Substitutions in a minibinder against a CBS domain-containing protein

The surface this binder covers is a patch of helices and adjoining loops on a CBS domain-containing protein from Actinomycetota. It combines leucine, isoleucine and valine side chains with prolines and charged residues. The binder, 66 residues long, meets it with its first and third helices. All structures and effects described here come from computation, and none was measured in an experiment.

Target sequence: MSQVRDAMVPEPGTLDASASAQEAGERLSDPAVRAVLVCDDDGKLVGVVTRKTLVQKIVASGRDPRSTVLRDIAEPPLFTLDASIDLDDAFRALEDQDLERVPVVEDGRLVGILSRTVLQRRLAEDEPPLQQQV

Starting binder: MSEEQFLSNMTLMFKIFKILYQQASPEDKKIYLEKAQKILENADKMSPEELMKEMAKLLDEMEDRQ

This is the structural model for those sequences.
Amino acid sequence: MSQVRDAMVPEPGTLDASASAQEAGERLSDPAVRAVLVCDDDGKLVGVVTRKTLVQKIVASGRDPRSTVLRDIAEPPLFTLDASIDLDDAFRALEDQDLERVPVVEDGRLVGILSRTVLQRRLAEDEPPLQQQV
Amino acid sequence: MSEEQFLSNMTLMFKIFKILYQQASPEDKKIYLEKAQKILENADKMSPEELMKEMAKLLDEMEDRQ
């Protein structure tokens, strides 16, 4: 039986909770980067920072991105998965939440990222092709 | 706010604007530039905080459309 850890991408890129909003902005200057995962010294997932986070909590409020630490602005992740969850259950959860990418945790520690696209591709390889729709 | 704080915040704002602008359709690019120009035409009538709030509103609209 496949688990989330078997399909996740390990070693996701992160920033420490003491890093600055400016550092998150530098990561988010790459269009391919949609979110920065923020972890503490113990590797625990503290939260998520997106361009919307920076707009709402830094730009709109006039805060200095150089001196605002990510711990103060990171938003709770909308959804996380445990690494031991059954892969089919994870697929259903991603579809139910309409999420493209979800942090994978183990005892609160960030251990990977699970992609809805990767899951759909992997599961389609084990099923007949779906009929194309208009 | 200090000039250094203002410049740092504006730098971040422009980085985000550039990303959202580059990803936008040709039609949306025109809309975003017109809205940004209107904000800037009124910039001398705004405090730095007000200007940042107006630019943040534009950025939120750009993100919601994409």

At the outset, binder helix 1 runs from the loop around target P65, across target I58, V59 and V55, to target P31. Helix 3 lies against target K52, V55, V59 and A60. Every substitution is made in the binder and judged against the current lead, which is initially the starting design.

What does E63K do to predicted affinity for the target? It lowers it sharply. Binder E63, on helix 3, rests against target K52 and hydrogen-bonds to its backbone. Lysine finds no lasting contact, and the binder adopts a different pose. A positive charge placed beside a target lysine is probably repelled. The starting design remains the current lead.

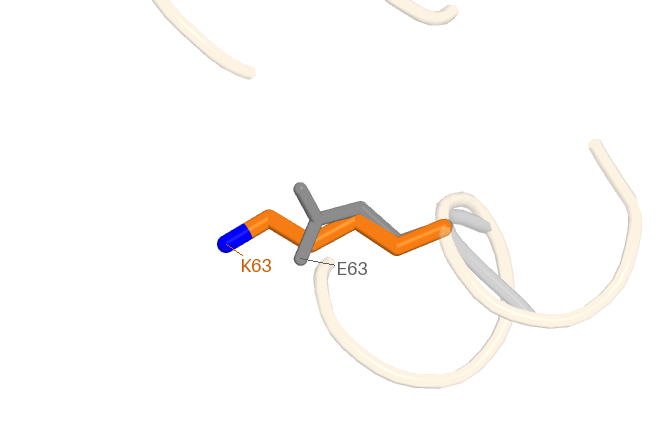
E63K, with the old binder laid onto the new pose, the old side chain gray and the new one orange; target residues are blue in close-ups, but none is near enough to draw here. The close-ups each come from a single predicted structure, whose polar contacts are dashed; the text follows the consensus of the predictions, so the two can differ.

How does K15L affect the computed thermodynamic favourability of binding? It goes down. On helix 1, K15 only grazes target E26 and S29, whereas leucine settles against target G25 and S29. Elsewhere, binder E63 loses its hydrogen bond to the target K52 backbone. The new packing may not repay the removal of a positive charge near the target's acidic E26. K15 stays.

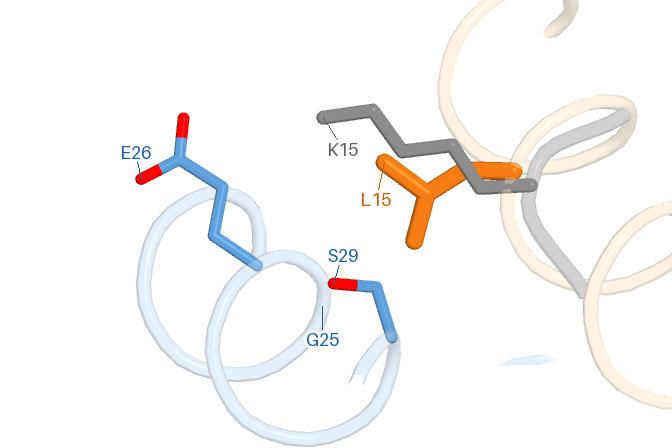
K15L beside target G25, E26 and S29.

Does A56F hurt modelled binding? Yes, badly. The small methyl group of A56, on helix 3, fits against target V59 and A60. With phenylalanine there, the binder can no longer be placed on the target with confidence, so its new contacts are uncertain. The likely reason is that the two proteins approach too closely here to admit a ring. Alanine is retained.

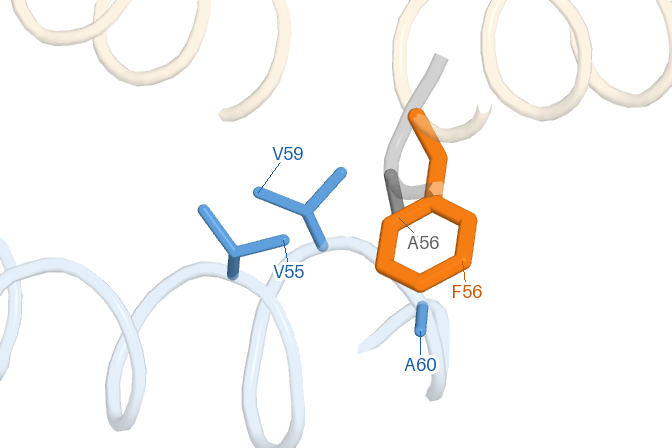
A56F with target V55, V59 and A60.

In which direction does predicted binding move with Q5E? It stays roughly flat. Glutamine and glutamate at this helix 1 position both lie against target D64. Glutamate brings like charges together, yet no clear penalty follows, perhaps because water screens them near the end of the helix. The substitution is not carried forward.

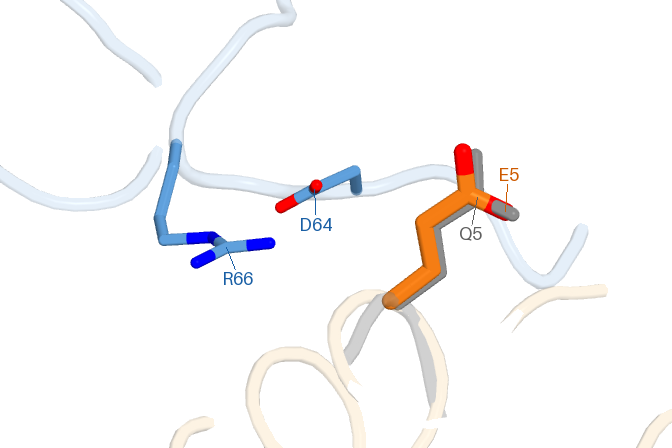
Q5E near target D64 and R66.

Would D60L be considered an affinity-maturing change? Yes, it is predicted to mature affinity. The helix 3 aspartate makes only glancing contact with target K52, V55 and Q56, while leucine packs against all of them. A nonpolar side chain plausibly suits the valine and the carbon stems of the lysine and glutamine better than a charge does. Binder N9 also gains contact with target G62, and the design improves even though binder E63 loses its hydrogen bond to the target K52 backbone. The D60L design becomes the current lead.

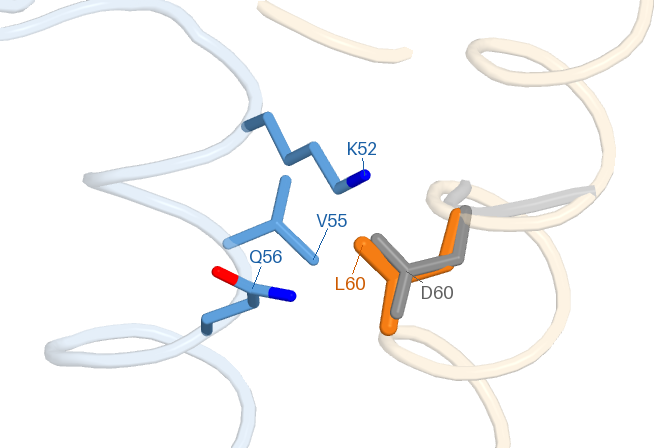
D60L with target K52, V55 and Q56.

Is E4D expected to make this a weaker binder? No, predicted binding is about the same. E4, early in helix 1, forms a salt bridge with target R66, which the shorter aspartate hardly reaches. Binder M1 and N9 also lose contact with target G62. These interactions seem to contribute little, as is common for salt bridges open to water. The current lead keeps E4.

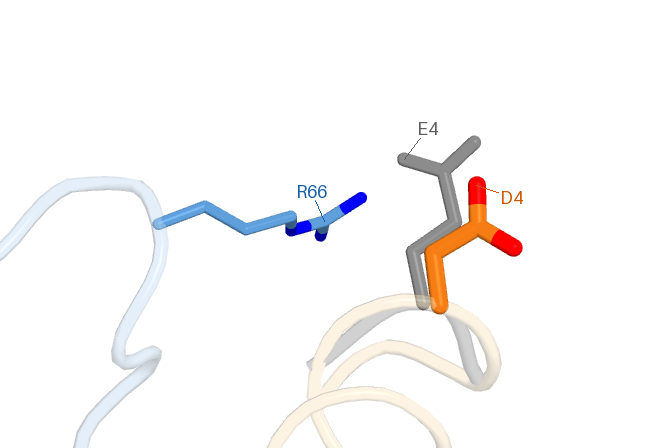
E4D and target R66.

What does M13V do to computed affinity? It raises it. Methionine and valine at this helix 1 site both touch target V59. Binder M1 and N9 lose contact with target G62, and N9 gives up its hydrogen bond to the target I58 backbone, so the contacts do not explain the gain. One possibility is that compact valine covers the same spot while sacrificing less flexibility. The current lead is now D60L/M13V.

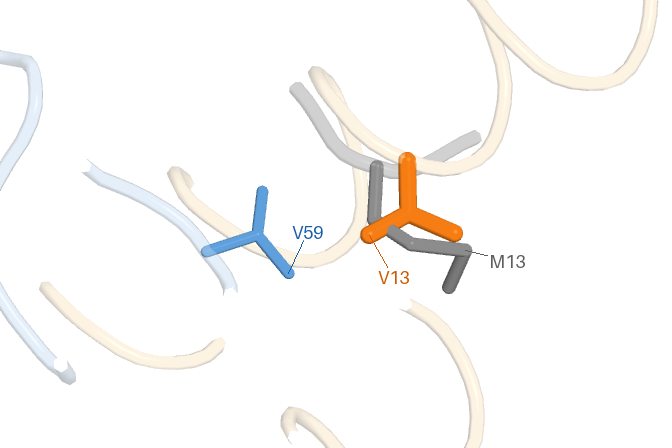
M13V and target V59.

How is the modelled favourability of binding affected by E63V? It is essentially unaffected. In the current lead, E63 on helix 3 merely brushes target R51 and K52, and valine leans on target K52. The negative charge thus appears dispensable in this design, which suggests that E63K suffers more from adding a positive charge than from removing a negative one. E63 stays.

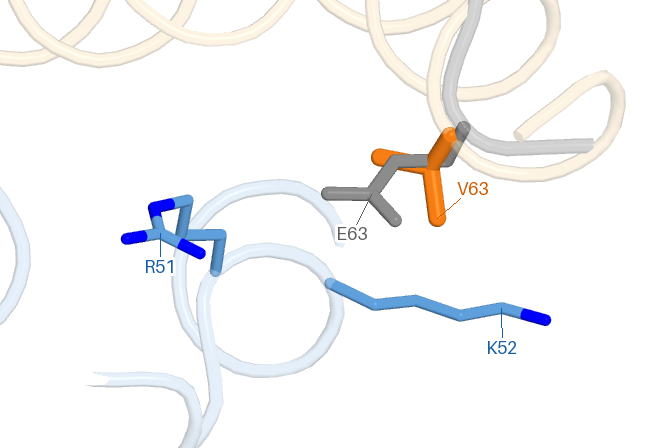
E63V beside target R51 and K52.

Does L12F hurt predicted binding? Yes, it does. L12 on helix 1 sits against the hydrophobic target residues L54, I58 and V59. Phenylalanine keeps these and extends to target A21, G25 and P65, while binder M1 and E4 gain packing on target G62 and R66, respectively. However, binder S8 parts from target P65, binder I16 from target R51, and binder L60 from target K52. The ring may gain its own contacts by levering other side chains away. Leucine is kept.

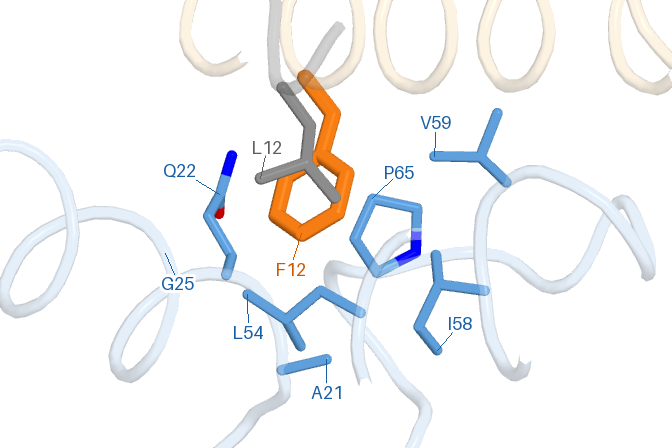
L12F among target A21, Q22, G25, L54, I58, V59 and P65.

Which way does computed binding move with I19L? Downward. I19 on helix 1 touches target S29, P31 and R51. Leucine holds on to P31 and R51 but loses S29, and a new salt bridge between binder E63 and target R51 does not make up the difference. The two side chains are the same size, so shape is the likely cause: isoleucine branches at the beta carbon, next to the backbone, and leucine one carbon farther out. The current lead is unchanged.

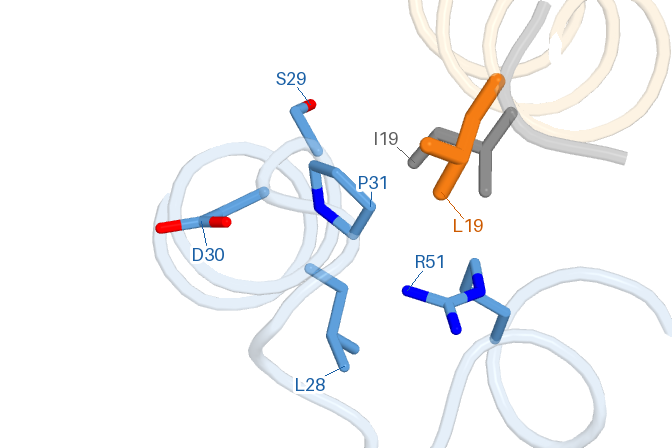
I19L with target L28, S29, D30, P31 and R51.

Would M52D count as an affinity-maturing change? No, it erodes predicted affinity. Binder M52 on helix 3 lies against target V59, as does the aspartate, and binder N9 gains contact with target P65. Although the contact with valine survives, its chemistry changes. A carboxylate there probably sheds some water without finding a polar partner in return. Methionine stays.

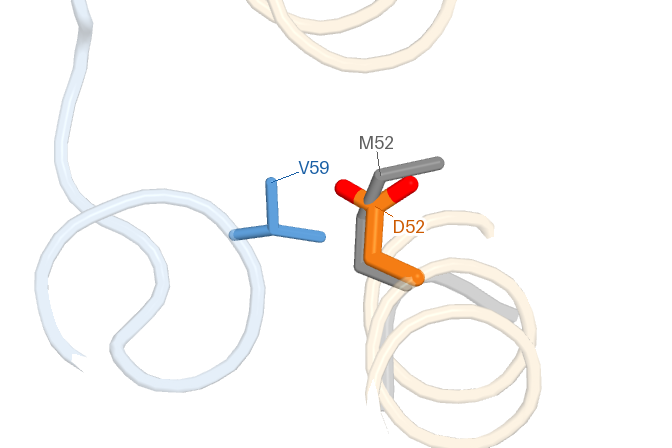
M52D and target V59.

Does Q23A make the design a weaker binder in the model? No, computed binding hardly changes. Q23, late in helix 1, just skims target P31, and alanine has no persistent contact with the target. The position appears too peripheral for trimming it to matter. The substitution is set aside.

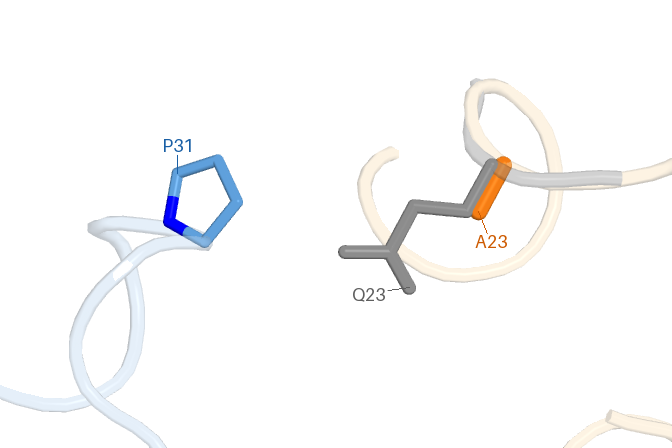
Q23A and target P31.

What does E63R do to expected affinity? It lowers it greatly. The helix 3 glutamate lightly touches target R51 and K52, whereas arginine holds no stable contact and the binder shifts to another pose. This echoes E63K. Since neutral valine is tolerated and both positive residues are costly, repulsion from these basic target residues is the most consistent reading. E63 is retained.

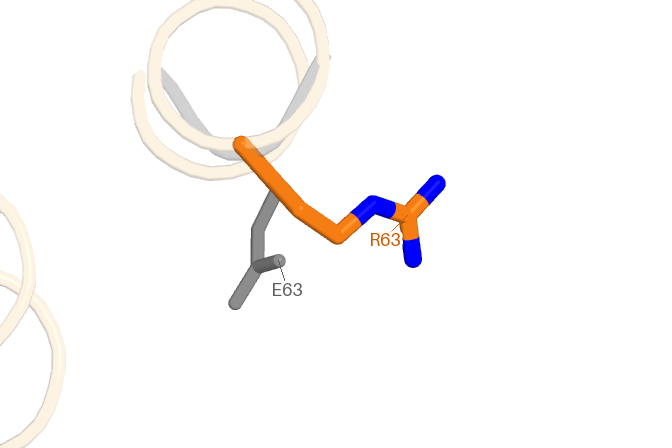
E63R, with the old binder laid onto the new pose and no target residue near enough to draw.

How does N9K affect the predicted thermodynamic favourability of binding? It stays much the same. N9 on helix 1 hydrogen-bonds to the backbone of target R63. Lysine keeps that bond, adds others to the backbone of target I58 and S61, and lies along target I58 and P65. The cost of immobilising and dehydrating a long, charged side chain may cancel what these contacts offer. The current lead keeps N9.

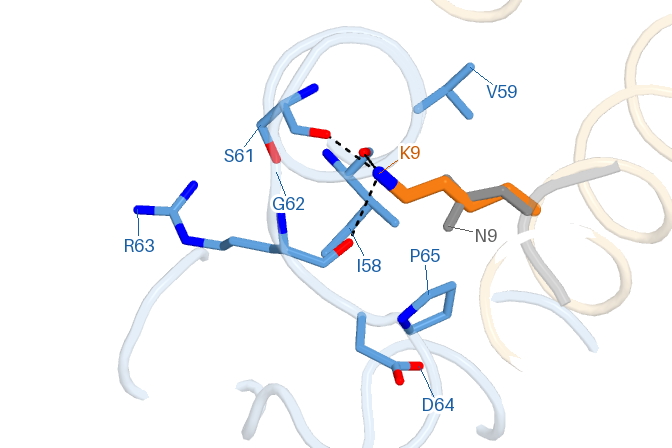
N9K with target I58, V59 and the stretch from S61 to P65.

Does A56T hurt computed binding? Yes, severely. Alanine on helix 3 touches target V59 and A60, but threonine keeps only A60, and binder L60 loses its contact with target K52. Taken with A56F, this suggests a fit so close that even a modestly larger, partly polar side chain disturbs the seating of the helix. Alanine stays.

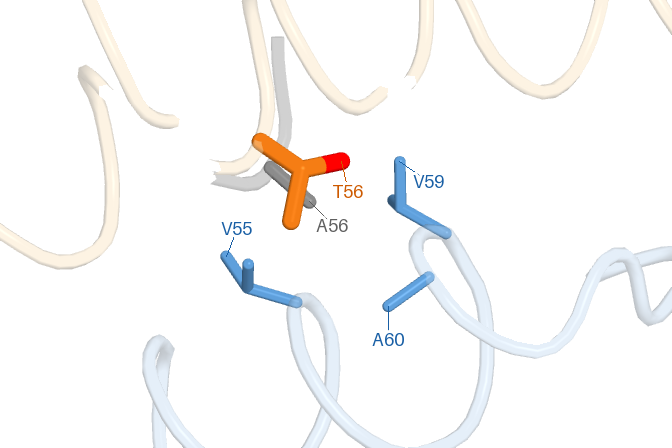
A56T with target V55, V59 and A60.

In which direction does modelled binding move with I19V? Upward. Valine meets the same target residues from helix 1 as isoleucine does, namely S29, P31 and R51, so the contacts alone do not account for the improvement. It preserves the beta branch that leucine lacks and, being one carbon smaller, may fit the site more easily. The current lead becomes D60L/M13V/I19V.

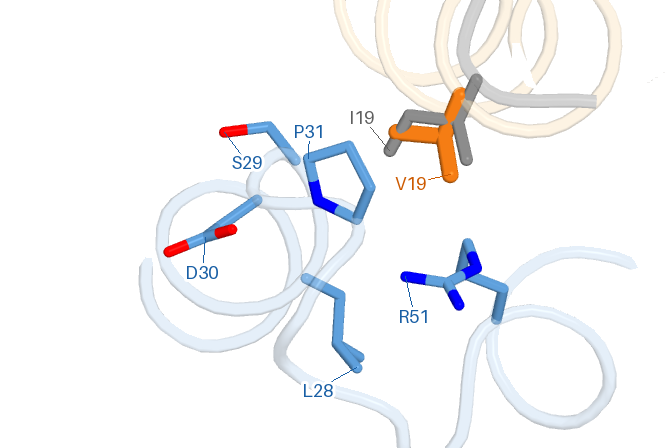
I19V with target L28, S29, D30, P31 and R51.

Would M52L be considered affinity-maturing? No, predicted affinity stays about level. Leucine takes over the helix 3 methionine's contact with target V59, and binder N9 gains contact with target P65. M52D produces the same contacts yet fares worse, which points to nonpolar character as the feature that matters here. M52 remains in the current lead.

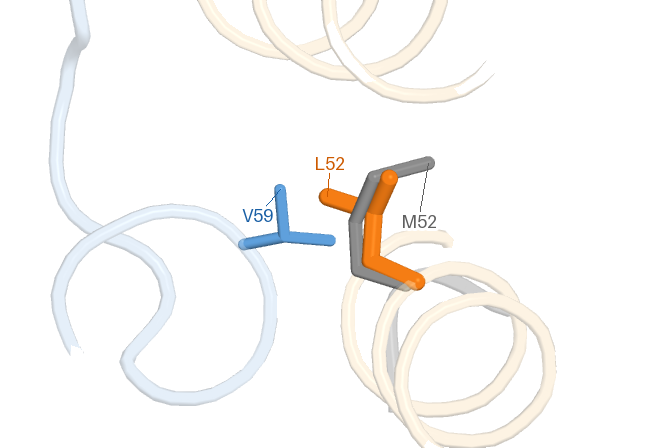
M52L and target V59.

Is S8Y predicted to make this a weaker binder? No, modelled binding is essentially unchanged. S8 on helix 1 nestles against target P65 and R66 and hydrogen-bonds to the arginine. Tyrosine loses that bond and the proline contact, but stays against target R66 and reaches target Q22, while binder E4 adds packing on target R66. The gains and losses seem to balance, and serine is kept.

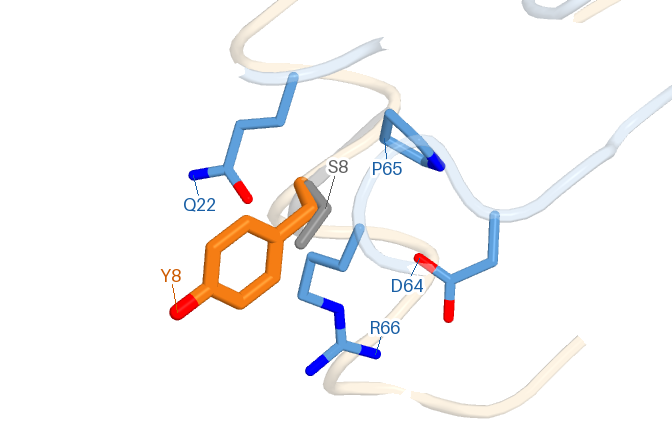
S8Y with target Q22, D64, P65 and R66.

What does V19W do to predicted affinity? It lowers it steeply. Valine on helix 1 covers target S29, P31 and R51. Tryptophan retains P31 and R51 and adds a hydrogen bond to the proline's backbone, but both it and binder K15 lose touch with target S29. The bulky ring probably holds this stretch of helix away from the target, and I19L likewise loses target S29. Valine stays.

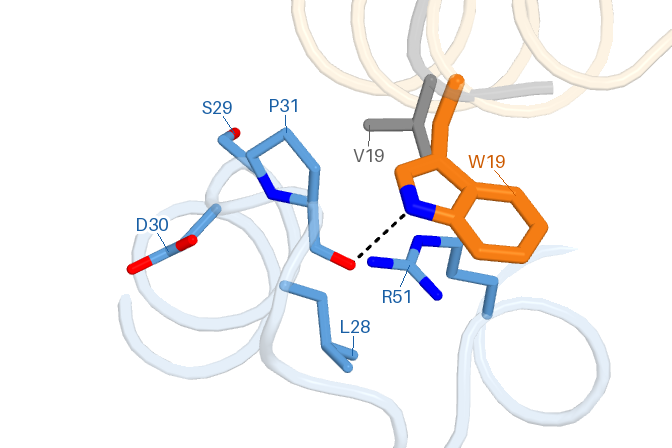
V19W with target L28, S29, D30, P31 and R51.

The best design overall is D60L/M13V/I19V. It is predicted to bind far better than the starting design, and its interface is modelled with confidence.

Final binder: MSEEQFLSNMTLVFKIFKVLYQQASPEDKKIYLEKAQKILENADKMSPEELMKEMAKLLLEMEDRQ

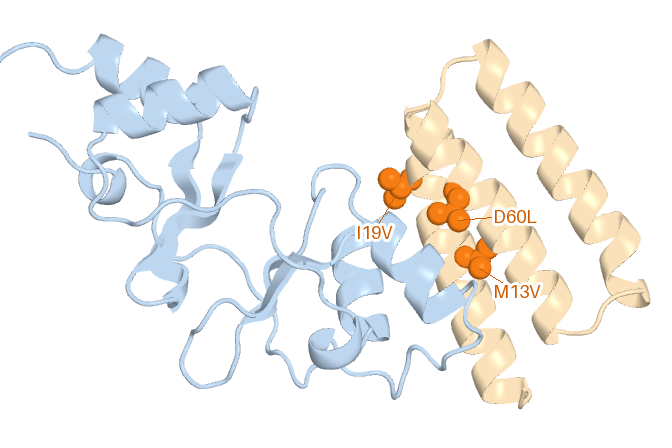
The whole final complex, with the target pale blue, the binder pale orange and the side chains changed by D60L/M13V/I19V as orange spheres.

The predictions favour a binder that covers the target's hydrophobic L54, V55, I58 and V59 with aliphatic side chains of modest size. Binder L12, V13 and I16 do this from helix 1, and M52, A56, L59 and L60 from helix 3. In the binder, position 60 prefers leucine to aspartate, position 13 prefers valine to methionine, and position 52 accepts methionine or leucine. Position 56 does best with the small alanine. Position 19, facing target S29, P31 and R51, favours a compact, beta-branched residue, with valine the best of those tried.

Polar contacts border this core: binder E4 and S8 engage target R66, binder Q5 and N9 bond to the backbone of target G62 and R63, and binder D64 pairs with target K52. The substitutions tried at binder positions 4, 5, 8, 9 and 23 make little predicted difference, while position 15 is better as lysine than as leucine. The predictions argue against a positive charge at binder position 63, near target R51 and K52, an acidic residue at 52, added bulk at 56, and large aromatic rings at 12 or 19, even when they bring new contacts.